The surface this binder covers, on a bacterial M15 family metallopeptidase, is a patch of aromatic and aliphatic side chains bordered by charged loops and helices. Every structure and outcome here is a computational prediction, not a measurement.

Target sequence: MGFFIACQNVSRPGEATNKTMPSFGKKSQARLDTCHRDLQRLMQAVVEKYDISIICGYRSQEEQERAFLEGRSKARFGESKHNRWPSKAVDVVPWPFAVADWQDPTYFSHMAGYIKAVADQMGIQIRWGGDWNMDRRTNNETFLDMPHFELMD

Starting binder: SPKKEAQKAKLRRQFQAKMQSLAKEYEKKMAENEGGDEVKADQILVKVFDQPKKAQNAFDKAMAAV

The two are predicted to dock like this:
């Protein structure tokens, strides 16, 4: 069994000089670990070729209610797939990510196209928050849901 | 109506100004964390994600009330 010797040095941002594949940092991994196994399998496969960060997995009742009261979520506890344990939803951003990118639907759409293709190859049924009706258009969708992916029941 | 369209335009300008301000603050914080640890970079990222979302929700609510 070969050792994973890929990285003796931390790669500089935006460079793969030692052919090191992207991987999740500790916080992204911890959030992904709260998600359904299918979402874990999916995003682990995605990150090997497409650098992303996981910003939300499971949200507890306290976290969801705080987000609602502070205006960061329109959902109450129990109304979101993030509230299931394990979480049936995951919020993902492409890396690198800046505040200006929040309003760039093409950056999110590029990431989402890759994620959906990997999910299809793995037999995992998902819905993306930039295309709720699955018509492959983002025009009249809310950009605040652009990071959101969820398992289809 | 012309008055409602003027109010919507004002809200759009205020929203874009808020988003520009958030972008500058994020860039400043990330530059200050250059070479910093991964935990601090993650905290900045999560804060970036939360604040634009809050601003968008407030803008949507204000626009609906016009």
């Amino acid at each position: 069994m070969g050792f994973f010797i890929a990285c003796q040095n931390v790669s500089r941002p935006g460079e793969a000089t030692n052919k090191t594949m992207p991987s999740f940092g500790k916080k992204s991994q911890a959030r992904l670990d709260t998600c359904h196994r299918d979402l874990q399998r999916l995003m682990q496969a995605v990150v090997e070729k497409y650098d992303i960060s996981i910003i939300c997995g499971y949200r507890s009742q306290e976290e969801q209610e705080r987000a609602f009261l502070e205006g960061r979520s329109k959902a109450r506890f129990g109304e979101s797939k993030h509230n299931r344990w394990p979480s049936k939803a995951v919020d993902v951003v492409p890396w690198p990510f800046a505040v200006a990118d929040w309003q760039d639907p093409t950056y999110f759409s590029h990431m989402a196209g890759y994620i959906k293709a990997v999910a299809d190859q793995m037999g995992i049924q998902i819905r993306w928050g930039g295309d709720w009706n699955m018509d492959r258009r983002t025009n009249n969708e809310t950009f605040l849901d652009m990071p959101h992916f969820e398992l289809m029941d | 109506s012309p008055k409602k369209e003027a109010q919507k335009a004002k809200l759009r300008r205020q929203f874009q100004a808020k988003m520009q301000s958030l972008a500058k603050e994020y860039e400043k914080k990330m530059a200050e964390n250059e070479g910093g640890d991964e935990v601090k970079a993650d905290q900045i990222l999560v804060k970036v994600f939360d604040q634009p979302k809050k601003a968008q929700n407030a803008f949507d609510k204000a626009m609906a009330a016009v």

The binder has 66 residues and meets the target with two helices. Each variant is compared with the parent sequence, the best design up to that point.

Problem: Does editing the binder's Tyr26 to Ile compromise recognition of the target?

Solution: Yes, predicted recognition suffers. From the first helix, Tyr26 lies against the target's Phe97, Ala98 and Val99 and hydrogen-bonds to the Phe97 backbone. Isoleucine has neither the ring nor the hydroxyl, which may be why no reliable complex emerges.

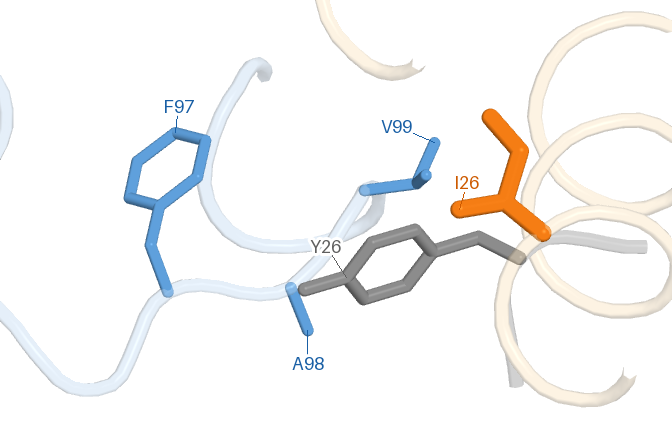
Tyr26 to Ile beside the target's Phe97, Ala98 and Val99, with the old side chain gray, the new one orange and target residues blue. In every panel, a dashed line is a polar contact in that particular model; the description keeps to bonds found in a majority of the models.

Problem: Is the binder improved by Ala23 to Val together with Lys54 to Tyr?

Solution: It appears not; predicted binding worsens. Ala23, in the first helix, touches the target's Val99, and Lys54, in the second, rests on its Gly71. Both replacements are bulkier, but the variant's placement is uncertain and neither can be blamed alone.

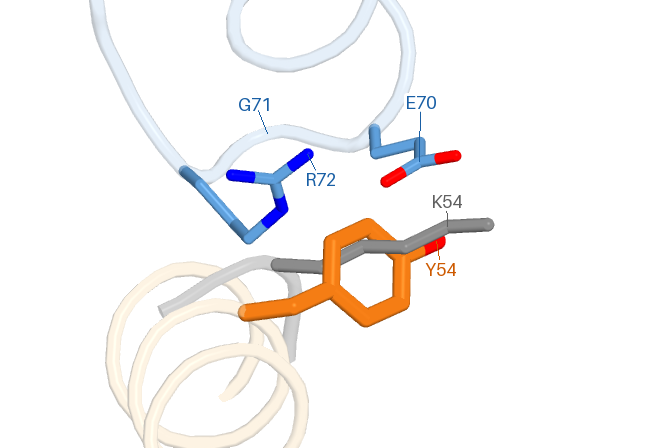
Lys54 to Tyr near the target's Glu70, Gly71 and Arg72.

Problem: If Ala23 to Phe were the only difference from the parent sequence, would binding remain the same?

Solution: No, it is expected to decrease, and no dependable arrangement is found. A methyl group fits against the target's Val99, where a phenyl ring probably lacks room.

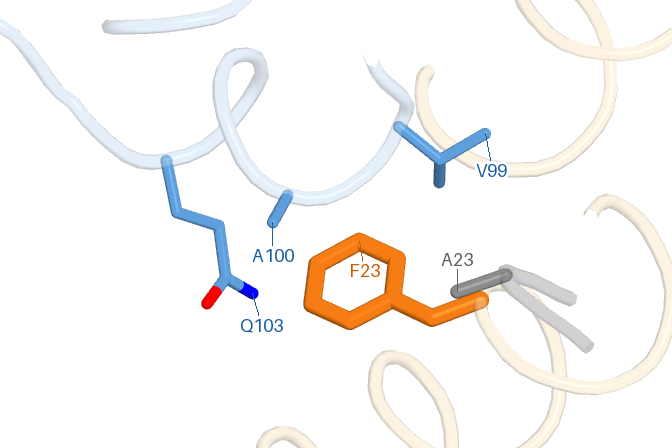
Ala23 to Phe near the target's Val99, Ala100 and Gln103.

Problem: Might the Leu45 to Met variant be expected to bind more poorly?

Solution: Yes, poorer binding is expected. Leu45, in the second helix, nestles among the target's Ile55, Trp95 and Phe97. Methionine is also hydrophobic, yet gives no convincing complex, suggesting that leucine's branched shape matters.

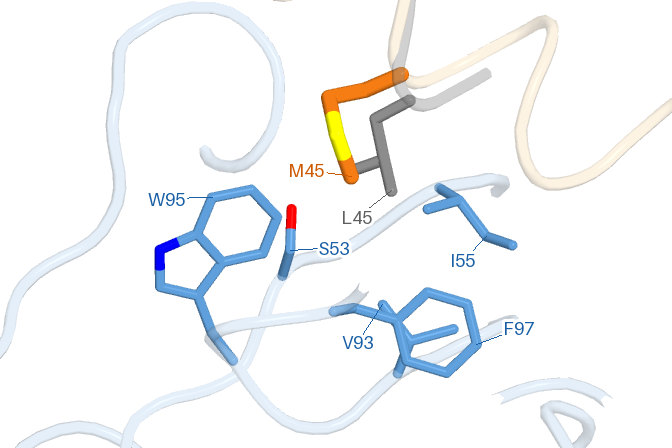
Leu45 to Met among the target's Ile55, Val93, Trp95 and Phe97.

Problem: Could you say whether the binder attaches better after Lys54 to Arg?

Solution: No, it is predicted to attach about as before. Arginine keeps the positive charge and the contact with the target's Gly71, adding a hydrogen bond to its Glu70 backbone. Elsewhere, the binder's Tyr26 and Glu38 stop packing against the target's Phe97 and Gly25, respectively, perhaps offsetting that gain. Lysine stays.

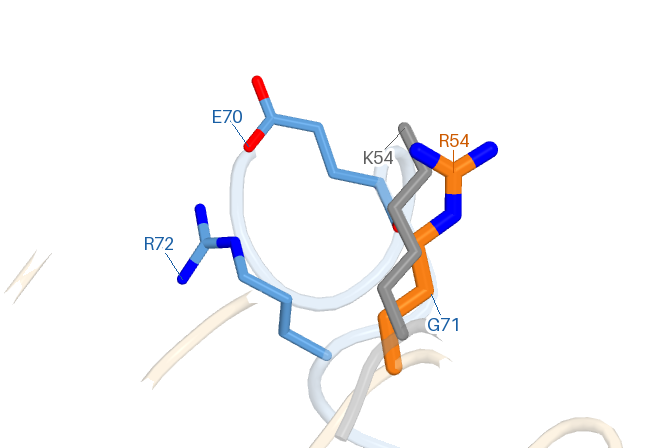
Lys54 to Arg beside the target's Glu70, Gly71 and Arg72.

Problem: Does Asp42 to Trp cost us anything in binding?

Solution: Yes, predicted binding weakens. Asp42, in the second helix, lies against the target's Lys27 and forms a salt bridge with its Arg31. Tryptophan brings a large neutral ring to this positive patch, and the binder finds no clear position.

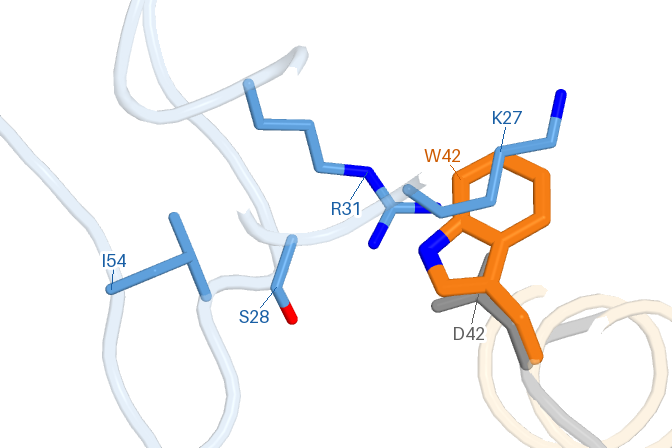
Asp42 to Trp, overlaid on the earlier design's pose, near the target's Lys27 and Arg31.

Problem: Does Asp42 to Met compromise recognition?

Solution: Yes, modelled recognition declines, again without a trustworthy complex. Methionine is slimmer and more flexible than tryptophan, so the shared problem may be the missing charge opposite the target's Arg31.

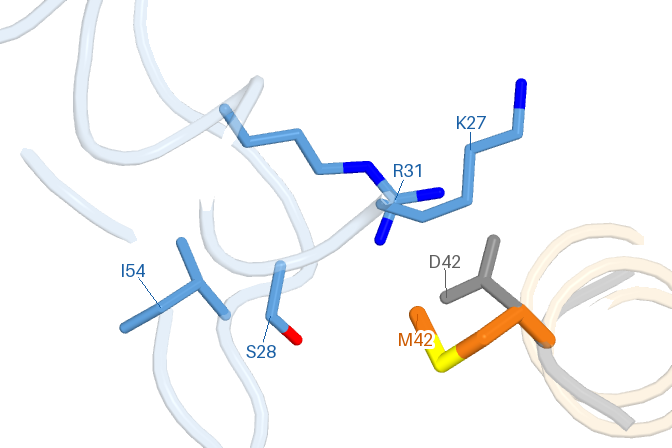
Asp42 to Met, superposed on the earlier design's pose, near the target's Lys27 and Arg31.

Problem: Is the binder improved by Lys54 to Asn?

Solution: It appears not; computed binding worsens and the placement becomes doubtful. Since arginine is tolerated, length or positive charge may matter here, though lysine's contact with the target's Gly71 hardly explains why.

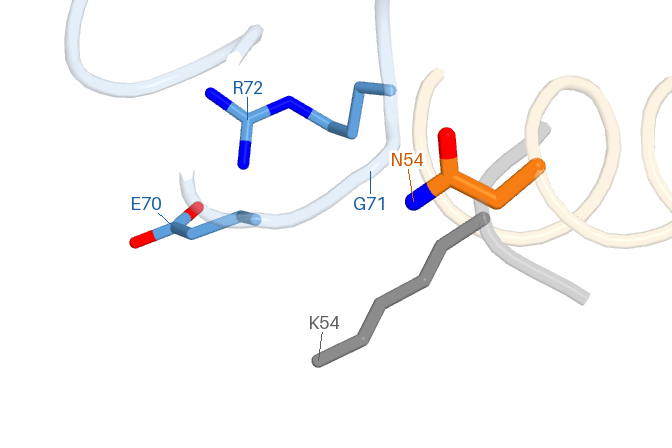
Lys54 to Asn near the target's Glu70, Gly71 and Arg72.

Problem: If Asp50 to Asn were the only difference, would binding remain the same?

Solution: No, it is predicted to increase greatly. In the second helix, Asp50 forms a salt bridge with the target's Arg72; neutral asparagine gives this up but still lies against the arginine. The backbone of the binder's Val48 gains a hydrogen bond to the target's Trp102, while the binder's Tyr26 loses its contacts with the target's Phe97 and Ala98.

The binder may be settling differently, but these contacts do not readily explain so large a gain. Evidently a salt bridge is not always worth keeping. This variant becomes the parent sequence.

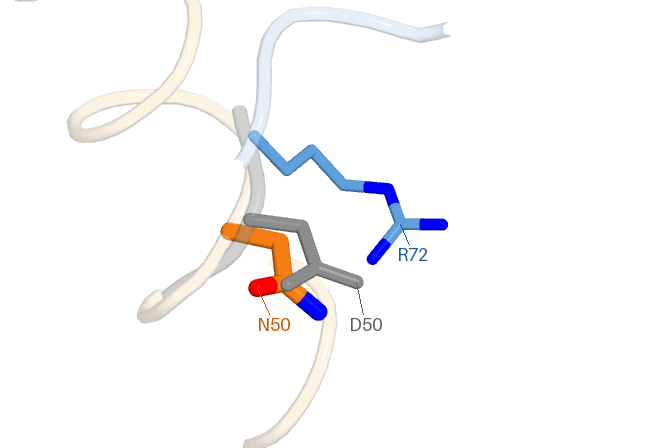
Asp50 to Asn beside the target's Arg72.

Problem: Might the Lys53 to Arg variant be expected to bind more poorly?

Solution: Yes, weaker binding is expected. Lys53, in the second helix, lies against the target's Arg72 and Trp102. Arginine keeps the Trp102 contact, hydrogen-bonds to the Arg72 backbone and forms salt bridges with the target's Asp91 and Asp145. However, the binder's Asp60 loses its salt bridge with the target's Lys74. That loss, or the cost of accommodating a larger charged group, may outweigh the new bonds.

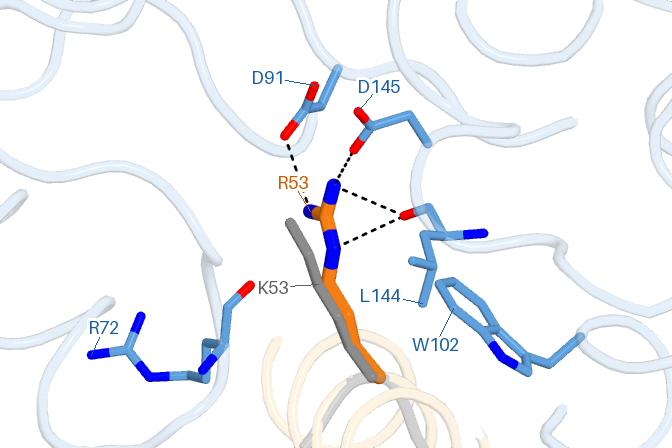
Lys53 to Arg among the target's Arg72, Asp91, Trp102 and Asp145.

Problem: Can you tell whether the binder attaches better after Val48 to Phe and Phe49 to Leu?

Solution: No, it is predicted to attach far less well, with no reliable fit. In the middle of the second helix, Val48 touches the target's Phe97, Ala98 and Val99, while Phe49 sits among its Ile55, Asp91, Val93, Trp102 and Pro147. The pair could crowd one site and underfill the other, but their effects cannot be separated.

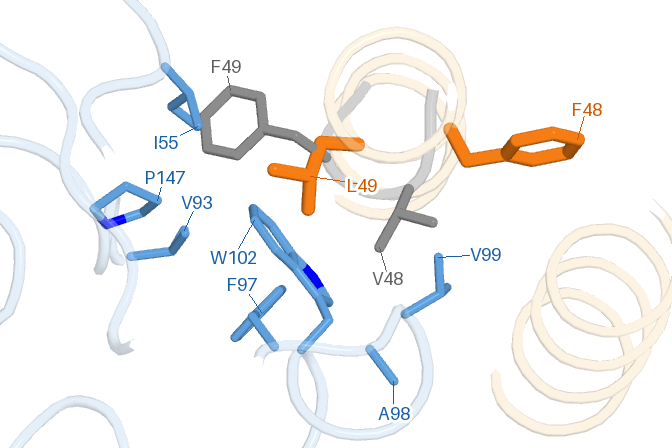
Val48 to Phe and Phe49 to Leu near the target's Ile55, Phe97, Val99 and Trp102.

Problem: Does Asp42 to Asn cost us anything?

Solution: Yes, a great deal of predicted binding is lost, and the complex is uncertain. Asparagine nearly matches aspartate in shape, making this the clearest sign that the target's Lys27 and Arg31 favor a negative partner.

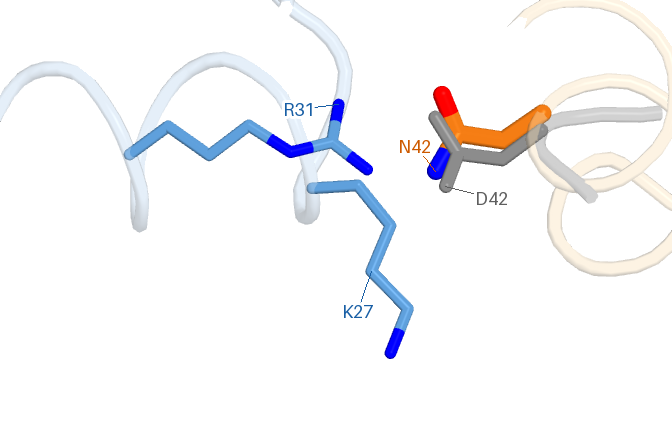
Asp42 to Asn, laid onto the earlier design's pose, near the target's Lys27 and Arg31.

Problem: Does Lys53 to Glu compromise recognition?

Solution: Yes, predicted recognition falls sharply, leaving no credible arrangement. The edit reverses the charge of a side chain lying against the target's Arg72 and Trp102. Its Asp91 and Asp145, within arginine's reach earlier, could repel glutamate.

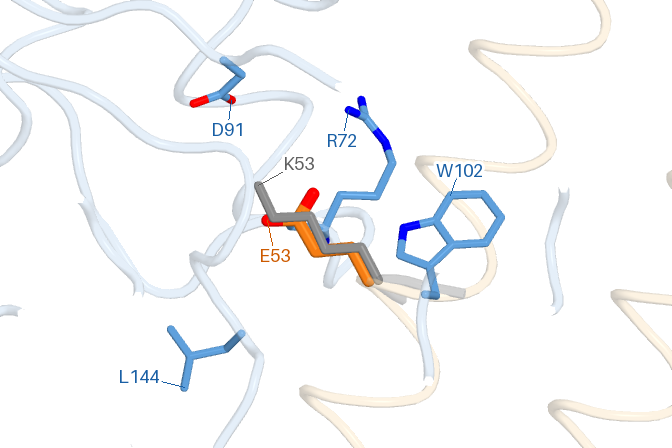
Lys53 to Glu near the target's Arg72, Asp91, Trp102 and Leu144.

Problem: Is the binder improved by Val46 to Trp together with Val48 to Tyr?

Solution: It appears not; modelled binding is much worse and the placement unresolved. Val46 only grazes the target's Arg31, whereas Val48 lies against its Phe97, Ala98 and Val99. Crowding is plausible, though an aromatic ring at binder position 48 is tested only alongside other edits.

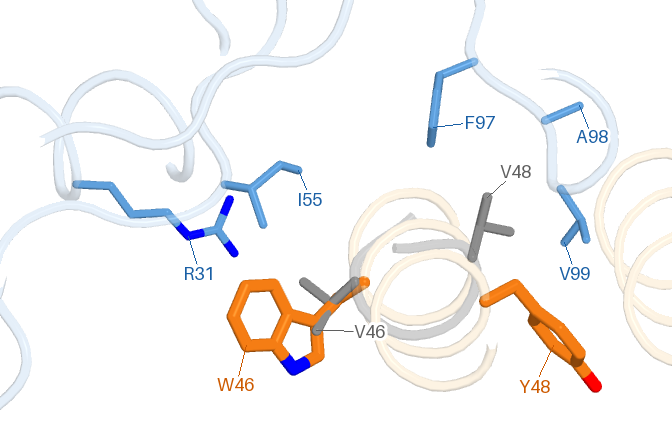
Val46 to Trp and Val48 to Tyr, overlaid on the earlier design's pose, near the target's Arg31, Phe97 and Val99.

Problem: If Val39 to Asp and Pro52 to Leu were the only differences, would binding remain the same?

Solution: No, it is expected to increase. Both sit in the second helix. Val39 has no steady contact, and aspartate there just brushes the target's Lys27. Pro52 touches the target's Val99 and Trp102, whereas leucine lies against Phe97 and Trp102. The binder's Tyr26 regains its packing and hydrogen bond with the target's Phe97, and the binder's Met30 meets the target's Trp95. Meanwhile, the binder's Val48 stops packing against the target.

Leucine may suit both the helix and the aromatic surface better than proline, and aspartate may complement the nearby positive charge, but neither edit is tested alone. Both enter the parent sequence.

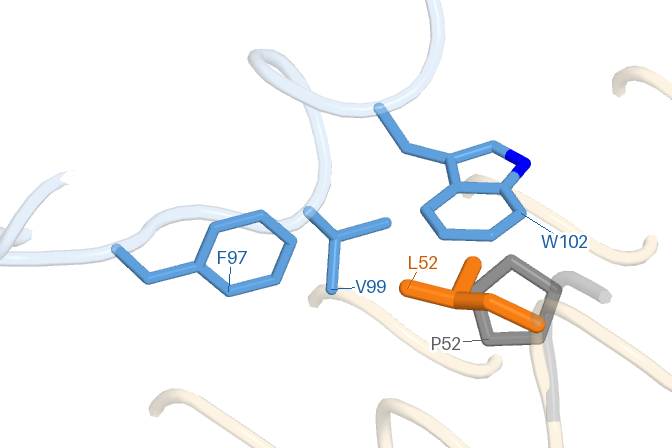
Pro52 to Leu near the target's Phe97, Val99 and Trp102.

Problem: Might the variant with Leu52 to Phe and Lys54 to Leu be expected to bind more poorly?

Solution: Yes, much poorer binding is expected. Phe52 keeps the contact with the target's Trp102 but trades its Phe97 for Phe143, while Leu54 still touches its Gly71. Despite new packing elsewhere, the binder's Lys53 loses a salt bridge to the target's Asp145, and the binder's Gln56 loses a hydrogen bond to the target's Trp102. These polar losses may matter, and either edit could be responsible.

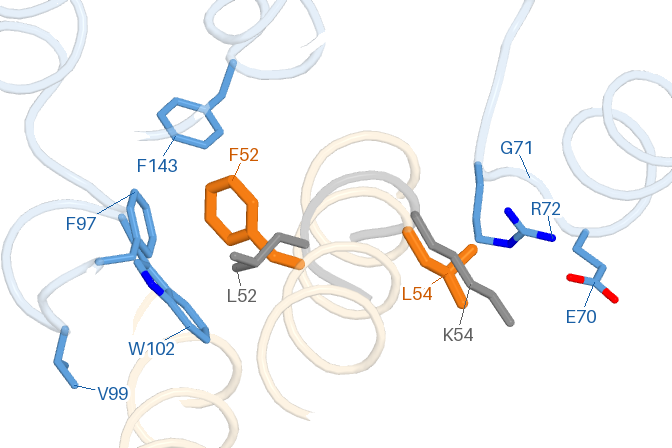
Leu52 to Phe and Lys54 to Leu near the target's Gly71, Phe97, Trp102 and Phe143.

The best design therefore carries Val39 to Asp, Asp50 to Asn and Pro52 to Leu. It is predicted to bind far better than the starting binder, with a confidently modelled interface.

Final binder: SPKKEAQKAKLRRQFQAKMQSLAKEYEKKMAENEGGDEDKADQILVKVFNQLKKAQNAFDKAMAAV

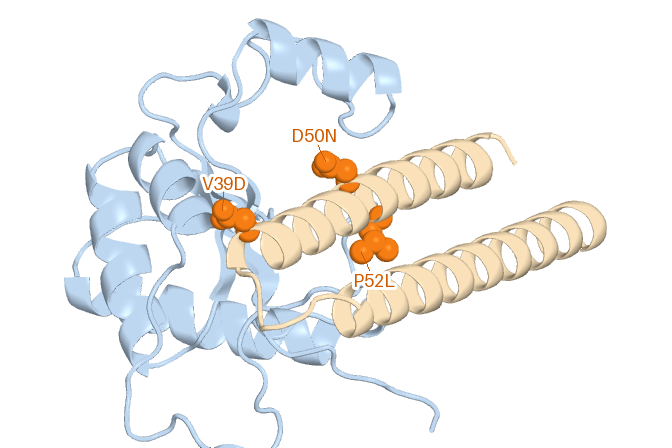
The final complex, with the target pale blue, the binder pale orange and the side chains that differ from the start as orange spheres.

What does this target want from a binder? The predictions favor closely fitted hydrophobic side chains over its Ile55, Val93, Trp95, Phe97, Val99 and Trp102: a small residue at binder position 23, tyrosine at 26 and leucine at 45. The best design adds Phe49 and Leu52, although neither is tested in isolation.

Around that core, they favor negative Asp42 opposite the target's Arg31, neutral Asn50 beside its Arg72, Lys53 near its Asp145, and lysine or arginine at binder position 54 against its Gly71. They argue against removing the charge at binder position 42, reversing it at 53, or placing a ring at 23 and, less certainly, at 48. An extra salt bridge alone is no assurance of better predicted binding.